Tuning a minibinder against a DUF2116 family protein

A methionine, with its long, flexible, oily side chain, sits at the end of a helix in our target, a DUF2116 family Zn-ribbon domain-containing protein from a Bacteroidales bacterium. A 67-residue minibinder is modelled against the surface around it.

The target sequence: MGYDKNIRKMPVCLECGNRIRYGRTDKKFCCEDCRTKHHNDLARAGRSFRNKVIAIINRNYEILDGILRMGMDSADLVDLSALGFAPGMVTSYRHIGKHDVFTCYDIKYIMTKTRIYSIVKINNLSVNLQIKTEMKDQ

The starting binder: SDINKRQLEILKKYYKKHPGLNTYPIGFDEKRQLLYMKDKKSDTVYVVDADGNIIEEISLEEFEKLQ

Predicted complex (target, then binder):
Amino acid sequence: MGYDKNIRKMPVCLECGNRIRYGRTDKKFCCEDCRTKHHNDLARAGRSFRNKVIAIINRNYEILDGILRMGMDSADLVDLSALGFAPGMVTSYRHIGKHDVFTCYDIKYIMTKTRIYSIVKINNLSVNLQIKTEMKDQ
Amino acid sequence: SDINKRQLEILKKYYKKHPGLNTYPIGFDEKRQLLYMKDKKSDTVYVVDADGNIIEEISLEEFEKLQ
């Protein structure tokens, strides 16, 4: 009962910052519009960040796919960096034997400090299983 | 190899000369030393010479017939 007449005990709206004038003391938003805007803003920010990360991985894929389409199976990291390749942005990694094996979506490659090689498109629904099978020969 | 280095040098020259285009490589003709660059949003394929110059525009359908 003190809550409906003592706004100093009431929280502030998480979206607009105004003191919530009515309701429970655990109320987070002053109105439906603020609640909706707040949740939509959070969802948009989350999607924006994930889209940026995906764009970097997609750019790596474009570079690797282009290398394969030009008939190549290896490249120096210096040349890849000039094309915008981000070596840390991968979809999987496994150290098998003496090799660091990576994937970018359906493209597999081995990477050292200075180059990538054995670039190949893997035809699979089980990317990890194919990588594991190929590396057993080491 | 020397072949891999050559193709990447052509690609780097192309990107430097055409930074406003949104394209990616889809093929390379070894005998003619031609690079094929597909526009991401249109049906256009740019035919690129060893200096990174666009010398021809073809459709994706025309490119696929070359395969």

Every structure and outcome here is computed, and none is measured.

The methionine is the target's Met70. The binder's first helix lies against it and against target Met72, Asp79 and Leu83, while the binder's strands and a loop meet the target helix from Glu62 to Met70. Each variant makes one or more swaps in the incumbent, the best binder so far, and is judged against it.

1. Is the variant with p.Gln7Glu, p.Tyr15Asn and p.Leu35Met an upgrade or a downgrade for binding? A large predicted downgrade. In the incumbent, all three positions touch target Met70 or Leu83, and Gln7 hydrogen-bonds to the Met70 backbone. The variant has no reliable placement on the target. Disturbed packing is a plausible cause, but no single swap can be blamed.

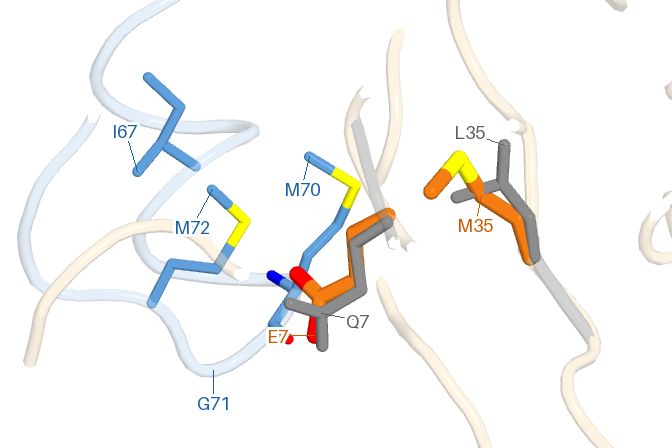
Swaps p.Gln7Glu and p.Leu35Met are overlaid on the incumbent's pose, with old side chains gray, new ones orange, and target residues, including Met70 and Met72, blue. Throughout, dashed lines are the polar contacts of just the one model drawn; the description keeps to bonds found in a majority of the models.

2. Which way do p.Lys5Leu, p.Pro25Leu and p.Lys40Leu shift affinity? Sharply downward, the prediction says. Binder Lys5 only grazes target Asp76 and Asp79, Pro25 rests on target Gly66 and Met70, and Lys40 forms a salt bridge with target Glu62. Leucine may be too bulky at position 25, though three swaps and an uncertain pose leave that a guess.

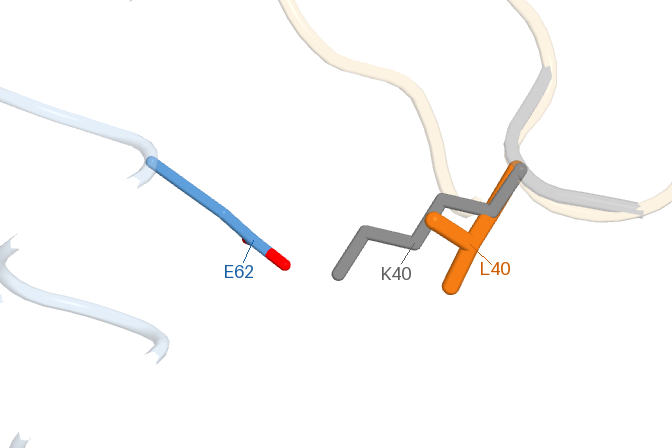
The p.Lys40Leu swap is overlaid on the incumbent's pose beside target Glu62.

3. Does p.Tyr24Gln improve binding? Yes, it is predicted to. Tyr24, on the binder's first strand, makes no lasting contact, whereas glutamine brushes target Glu62. Elsewhere, binder Lys5 gains a salt bridge with target Asp76. A flexible polar side chain may suit this acidic edge better than a ring. This variant becomes the incumbent.

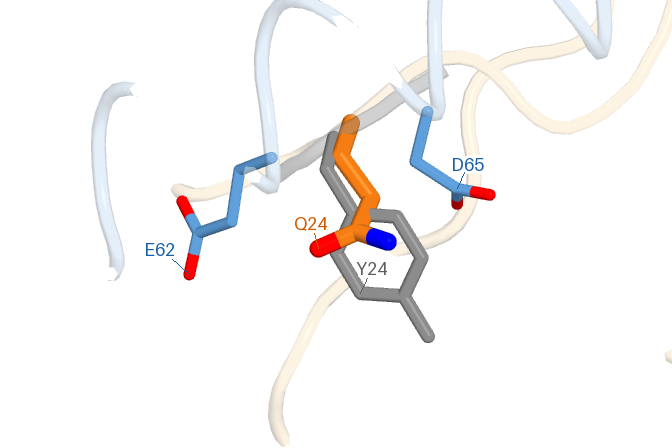
The p.Tyr24Gln swap appears with target Glu62 and Asp65.

4. What happens to predicted affinity with p.Asn4Ser? It holds about steady. Binder Asn4 touches target Met72 and hydrogen-bonds to target Ser74. Serine keeps only the first contact, while binder Lys5 gains packing against target Asp79. The hydrogen bond seems dispensable, but the swap is not carried forward.

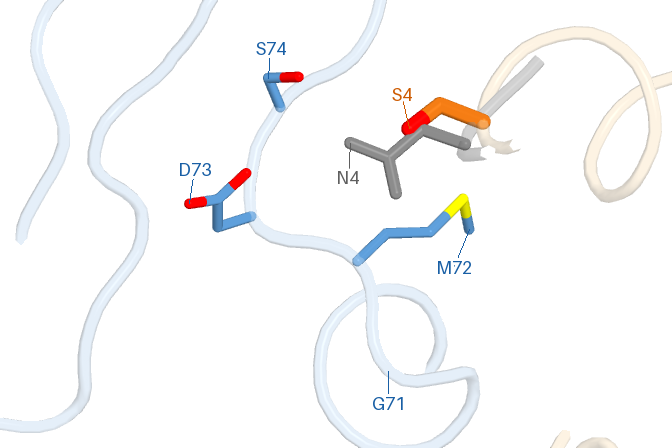
The p.Asn4Ser swap is shown near target Met72 and Ser74.

5. Do p.Gln7Asn, p.Leu11Phe and p.Lys40Tyr add up to an upgrade or a downgrade? A steep downgrade in computed binding. The swaps alter the binder's hydrogen-bond partner for the target Met70 backbone, its leucine against target Met70 and Leu83, and its lysine paired with target Glu62. No dependable complex emerges, so their effects cannot be separated.

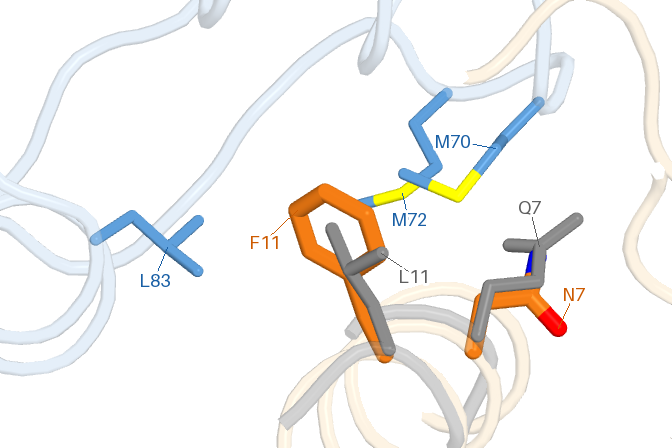
Swaps p.Leu11Phe and p.Gln7Asn are set on the incumbent's pose with target Met70, Met72 and Leu83.

6. In which direction does p.Phe28Glu move affinity? Far downward, as modelled. Phe28, on the binder's first strand, lays its ring against target Met70, and aromatic rings are good partners for methionine. Glutamate puts a charge at that oily contact, which probably explains why the variant finds no convincing pose.

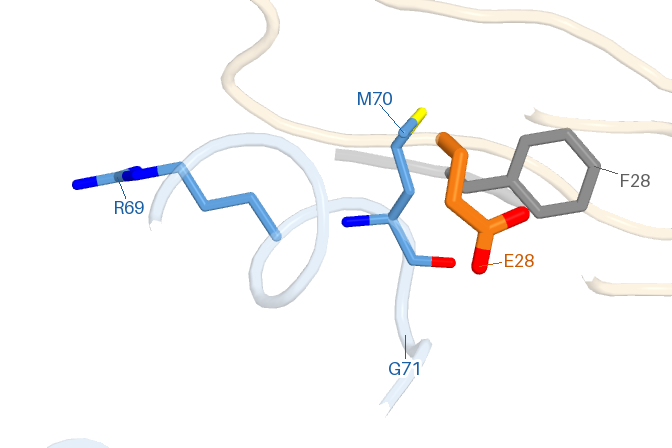
The p.Phe28Glu swap is drawn with target Arg69, Met70 and Gly71.

7. Does p.Gly27Ala strengthen binding? No, it is predicted to be roughly neutral. Binder Gly27 skims target Arg69 and Met70, and alanine skims only Arg69. The added methyl group apparently finds little to grip or collide with, and the incumbent keeps its glycine.

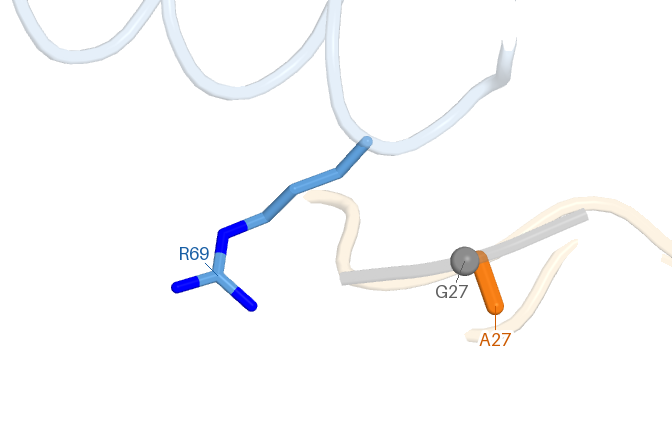
The p.Gly27Ala swap is shown beside target Arg69.

8. How does predicted affinity respond to p.Gln7Lys? It rises greatly. Lysine keeps the binder's hydrogen bond to the target Met70 backbone and its contact with target Met72, and adds packing against Met70 that the incumbent's glutamine lacks. Its long hydrocarbon stem plausibly suits the methionines while its amine reaches the backbone. Binder Asn4 loses its hydrogen bond to target Ser74, yet this variant takes over as incumbent.

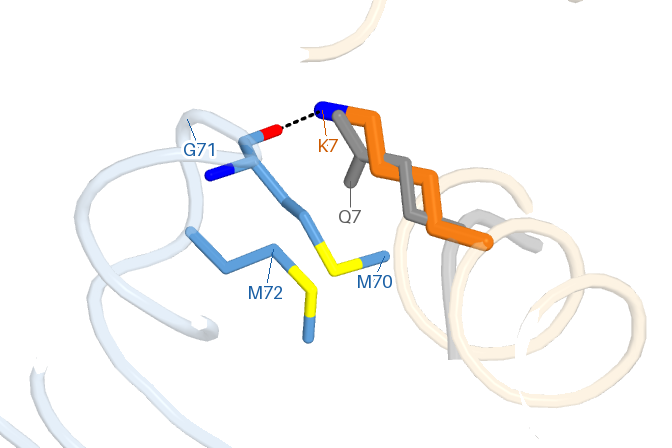
The p.Gln7Lys swap appears with target Met70, Gly71 and Met72.

9. Is combining p.Asn4Val, p.Lys12Glu and p.Pro25Ala an upgrade or a downgrade? A major downgrade in expected binding, with no trustworthy pose. In the incumbent, Asn4 touches target Met72, Pro25 touches target Gly66 and Met70, and Lys12 forms a salt bridge with target Asp79. Turning that attraction into repulsion is the natural suspect, although this variant does not isolate it.

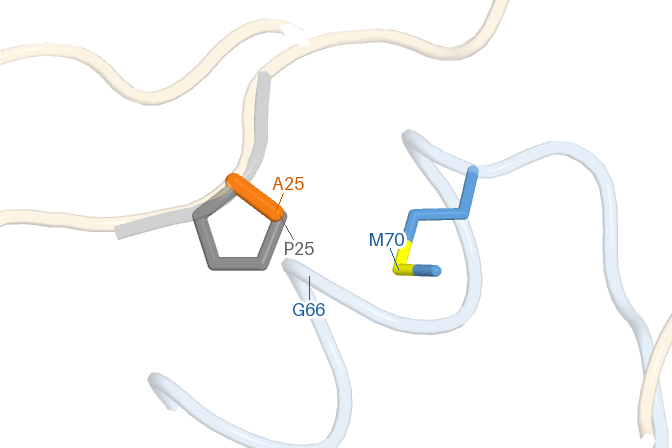
The p.Pro25Ala swap is placed on the incumbent's pose by target Gly66 and Met70.

10. Where does p.Lys12Phe send affinity? A long way down, by prediction. Binder Lys12 both leans on target Asp79 and pairs with its charge. Phenylalanine cannot form that salt bridge, a likely reason why the modelled binder no longer settles into a clear position.

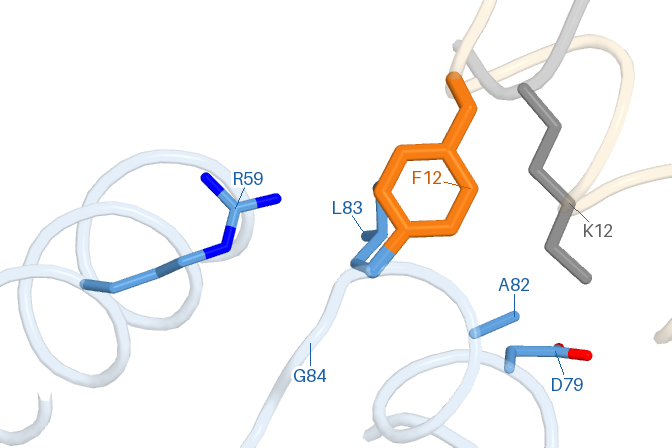
The p.Lys12Phe swap is drawn with target Asp79, Ala82 and Leu83.

11. Do p.Leu11Tyr, p.Pro25Ala and p.Lys40Leu improve binding? Yes, according to the prediction. Binder Tyr11 keeps the contacts with target Met70 and Leu83, Ala25 keeps those with target Gly66 and Met70, and Leu40 trades the salt bridge with target Glu62 for packing. Binder Lys12, Tyr15 and Gln24 also gain packing against target Leu83, Ala82 and Glu62, respectively. The fit seems snugger overall, with no one swap to credit, and all three enter the incumbent.

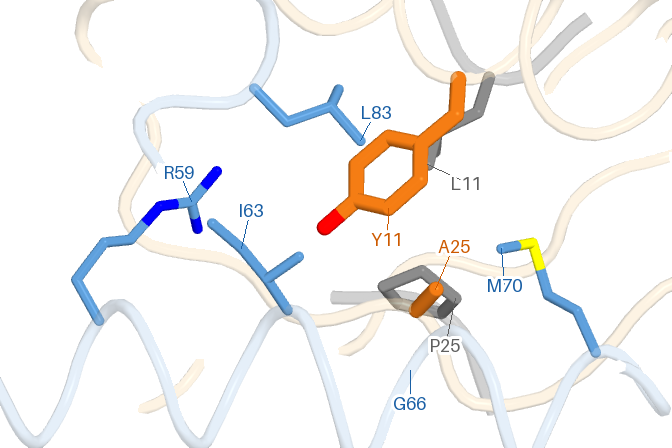
Swaps p.Leu11Tyr and p.Pro25Ala appear with target Ile63, Gly66, Met70 and Leu83.

12. How does predicted affinity change with p.Leu8Phe? It falls heavily. Binder Leu8 rests on target Met72 and Asp79, and phenylalanine reaches target Ile67, Ala75 and Leu83 as well. However, binder Tyr15 loses touch with target Ala82. The larger ring may wedge the helix out of its seat, so more contacts need not mean a better fit.

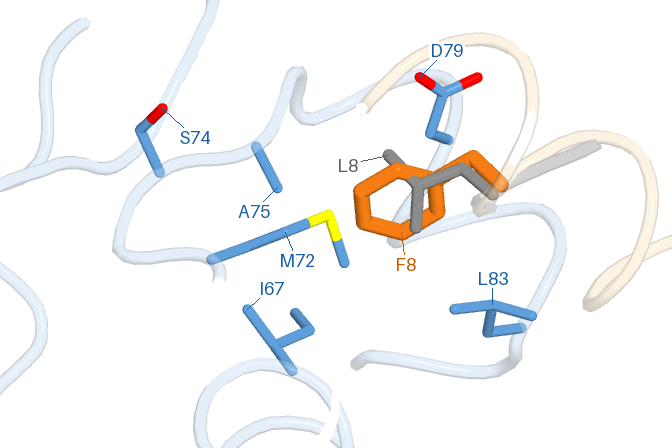
The p.Leu8Phe swap is shown among target Ile67, Met72, Ala75, Asp79 and Leu83.

13. For binding, is p.Leu35His an upgrade or a downgrade? A severe predicted downgrade. Leu35 reaches from the binder's second strand to target Met70, and with histidine there the complex cannot be placed with confidence. A rigid, polar ring is probably a poor substitute at this hydrophobic contact.

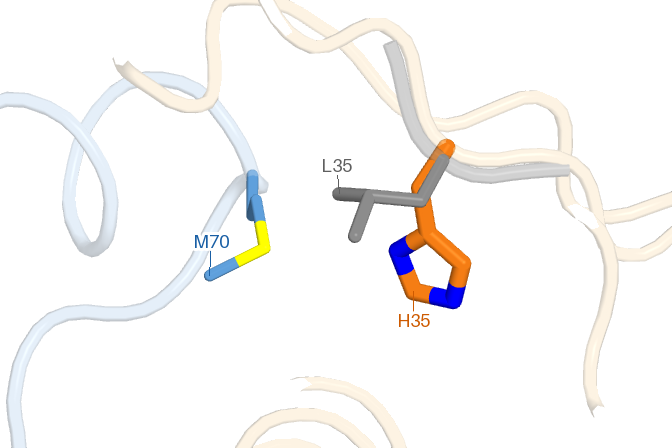
The p.Leu35His swap is overlaid on the incumbent's pose next to target Met70.

14. Which way does p.Ile26Pro push affinity? Strongly downward, as computed. Binder Ile26 lies against target Arg69, which proline hardly reaches. Binder Gln24 also loses a hydrogen bond to target Asp65, while binder Ala25 and Tyr15 part from target Gly66 and Ala82, respectively. Proline lacks a backbone NH and may distort the strand, spreading the damage.

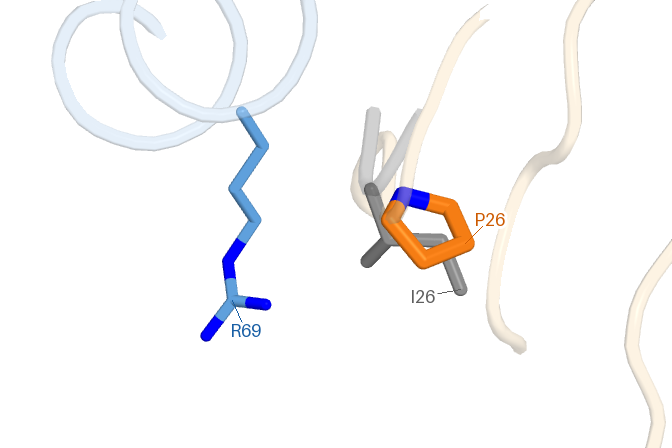
The p.Ile26Pro swap is drawn beside target Arg69.

15. Does p.Leu35Ile help binding? No, it makes predicted binding worse, though less drastically than histidine does. Both leucine and isoleucine touch target Met70, so the contacts do not explain the loss. Isoleucine branches closer to the backbone, which suggests that shape matters here along with oiliness.

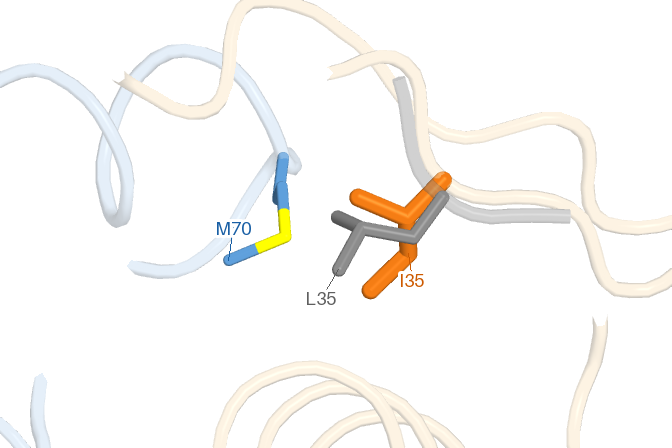
The p.Leu35Ile swap appears with target Met70.

16. What becomes of predicted affinity with p.Lys7Met, p.Tyr11Lys and p.Ala25Ile? It plunges, and no credible pose remains. Methionine cannot make binder Lys7's hydrogen bond to the target backbone, lysine brings charge to where Tyr11 meets target Met70 and Leu83, and isoleucine adds bulk opposite target Gly66. Any or all could be responsible.

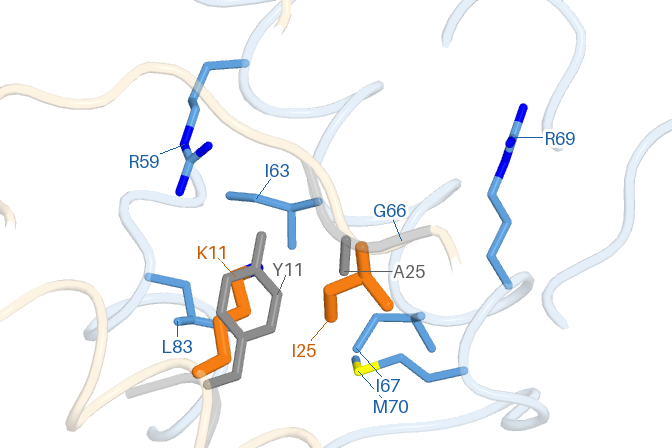
Swaps p.Tyr11Lys and p.Ala25Ile are set on the incumbent's pose with target Gly66, Met70 and Leu83.

17. Is p.Tyr11Phe an upgrade or a downgrade? A large downgrade in modelled binding. Either ring sits against target Met70 and Leu83, although with phenylalanine binder Tyr15 loses its contact with target Ala82. The swap removes only a hydroxyl group, which therefore seems important, but the contacts reveal no hydrogen-bond partner to say why.

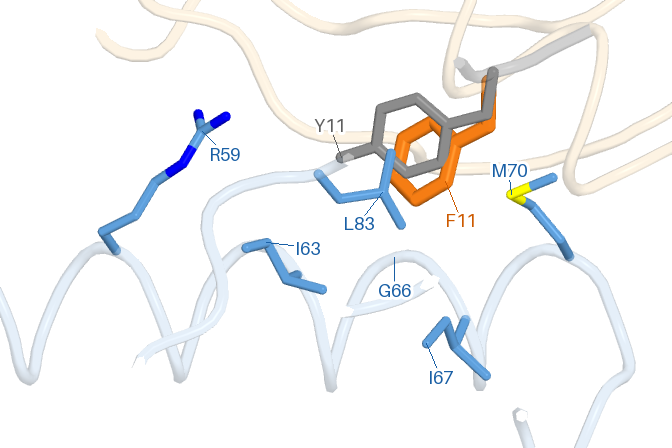
The p.Tyr11Phe swap is shown with target Arg59, Ile63, Met70 and Leu83.

18. In which direction does p.Lys12Phe shift affinity when made in the present incumbent? Downward, by prediction. Binder Lys12 pairs with target Asp79 and touches target Ala82 and Leu83, whereas phenylalanine meets target Glu62, Ile63 and Leu83 in a shifted pose. Binder Leu8 and Tyr11 gain contacts with target Ile67 and Gly66, respectively, but binder Lys7 loses its hydrogen bond to the target Met70 backbone. The new packing apparently cannot repay the lost polar anchors.

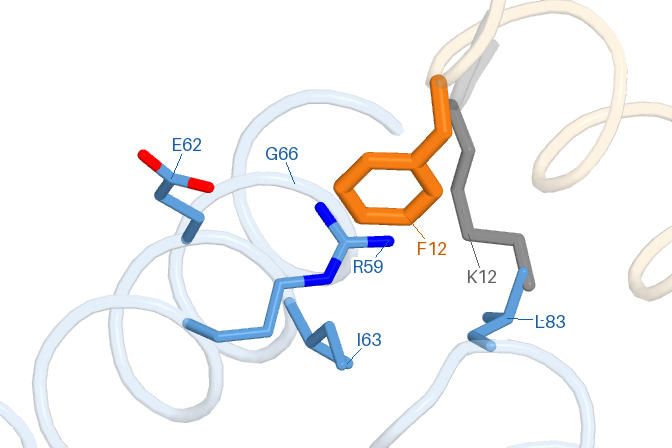
The p.Lys12Phe swap is shown with the incumbent laid onto the variant's pose, near target Glu62, Ile63 and Leu83.

The best design is variant 11, which carries p.Gln7Lys, p.Leu11Tyr, p.Tyr24Gln, p.Pro25Ala and p.Lys40Leu. It is predicted to bind far better than the starting binder, and its interface is modelled with confidence.

The final binder: SDINKRKLEIYKKYYKKHPGLNTQAIGFDEKRQLLYMKDLKSDTVYVVDADGNIIEEISLEEFEKLQ

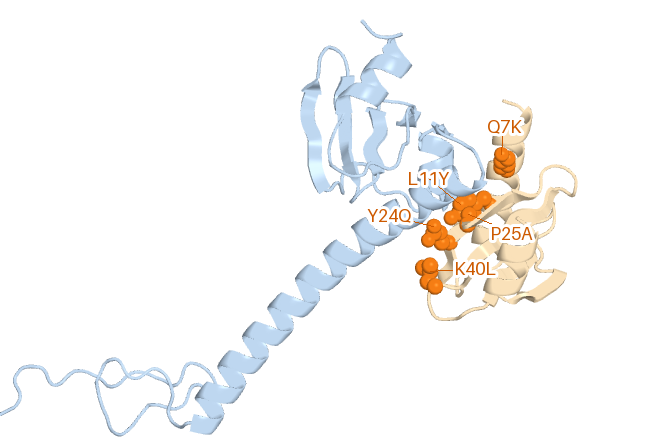
The whole final complex shows the target in pale blue and the binder in pale orange, with side chains that differ from the start as orange spheres.

What does this target want from a binder? The predictions favor a close, largely hydrophobic collar around target Met70, built from binder Tyr11, Ala25, Phe28 and Leu35. Tyrosine is strongly preferred to phenylalanine at position 11, and leucine to isoleucine or histidine at 35, more mildly in the case of isoleucine. They also favor two lysines on the binder's helix: Lys7, which lies along target Met70 and Met72 and hydrogen-bonds to the backbone, and Lys12, which pairs with target Asp79. At the rim, polar binder Gln24 suits target Glu62 and Asp65, and binder Ile26 covers target Arg69. Binder Ala25 and Leu40 are supported only as part of a combination, while positions 4 and 27 tolerate the small side chains tried alone.

The predictions argue against glutamate at binder position 28, proline at 26, a bulky ring at 8, and giving up the salt bridge at 12. They favor side chains that fit the surface and preserve its polar anchors over those that simply touch more of it.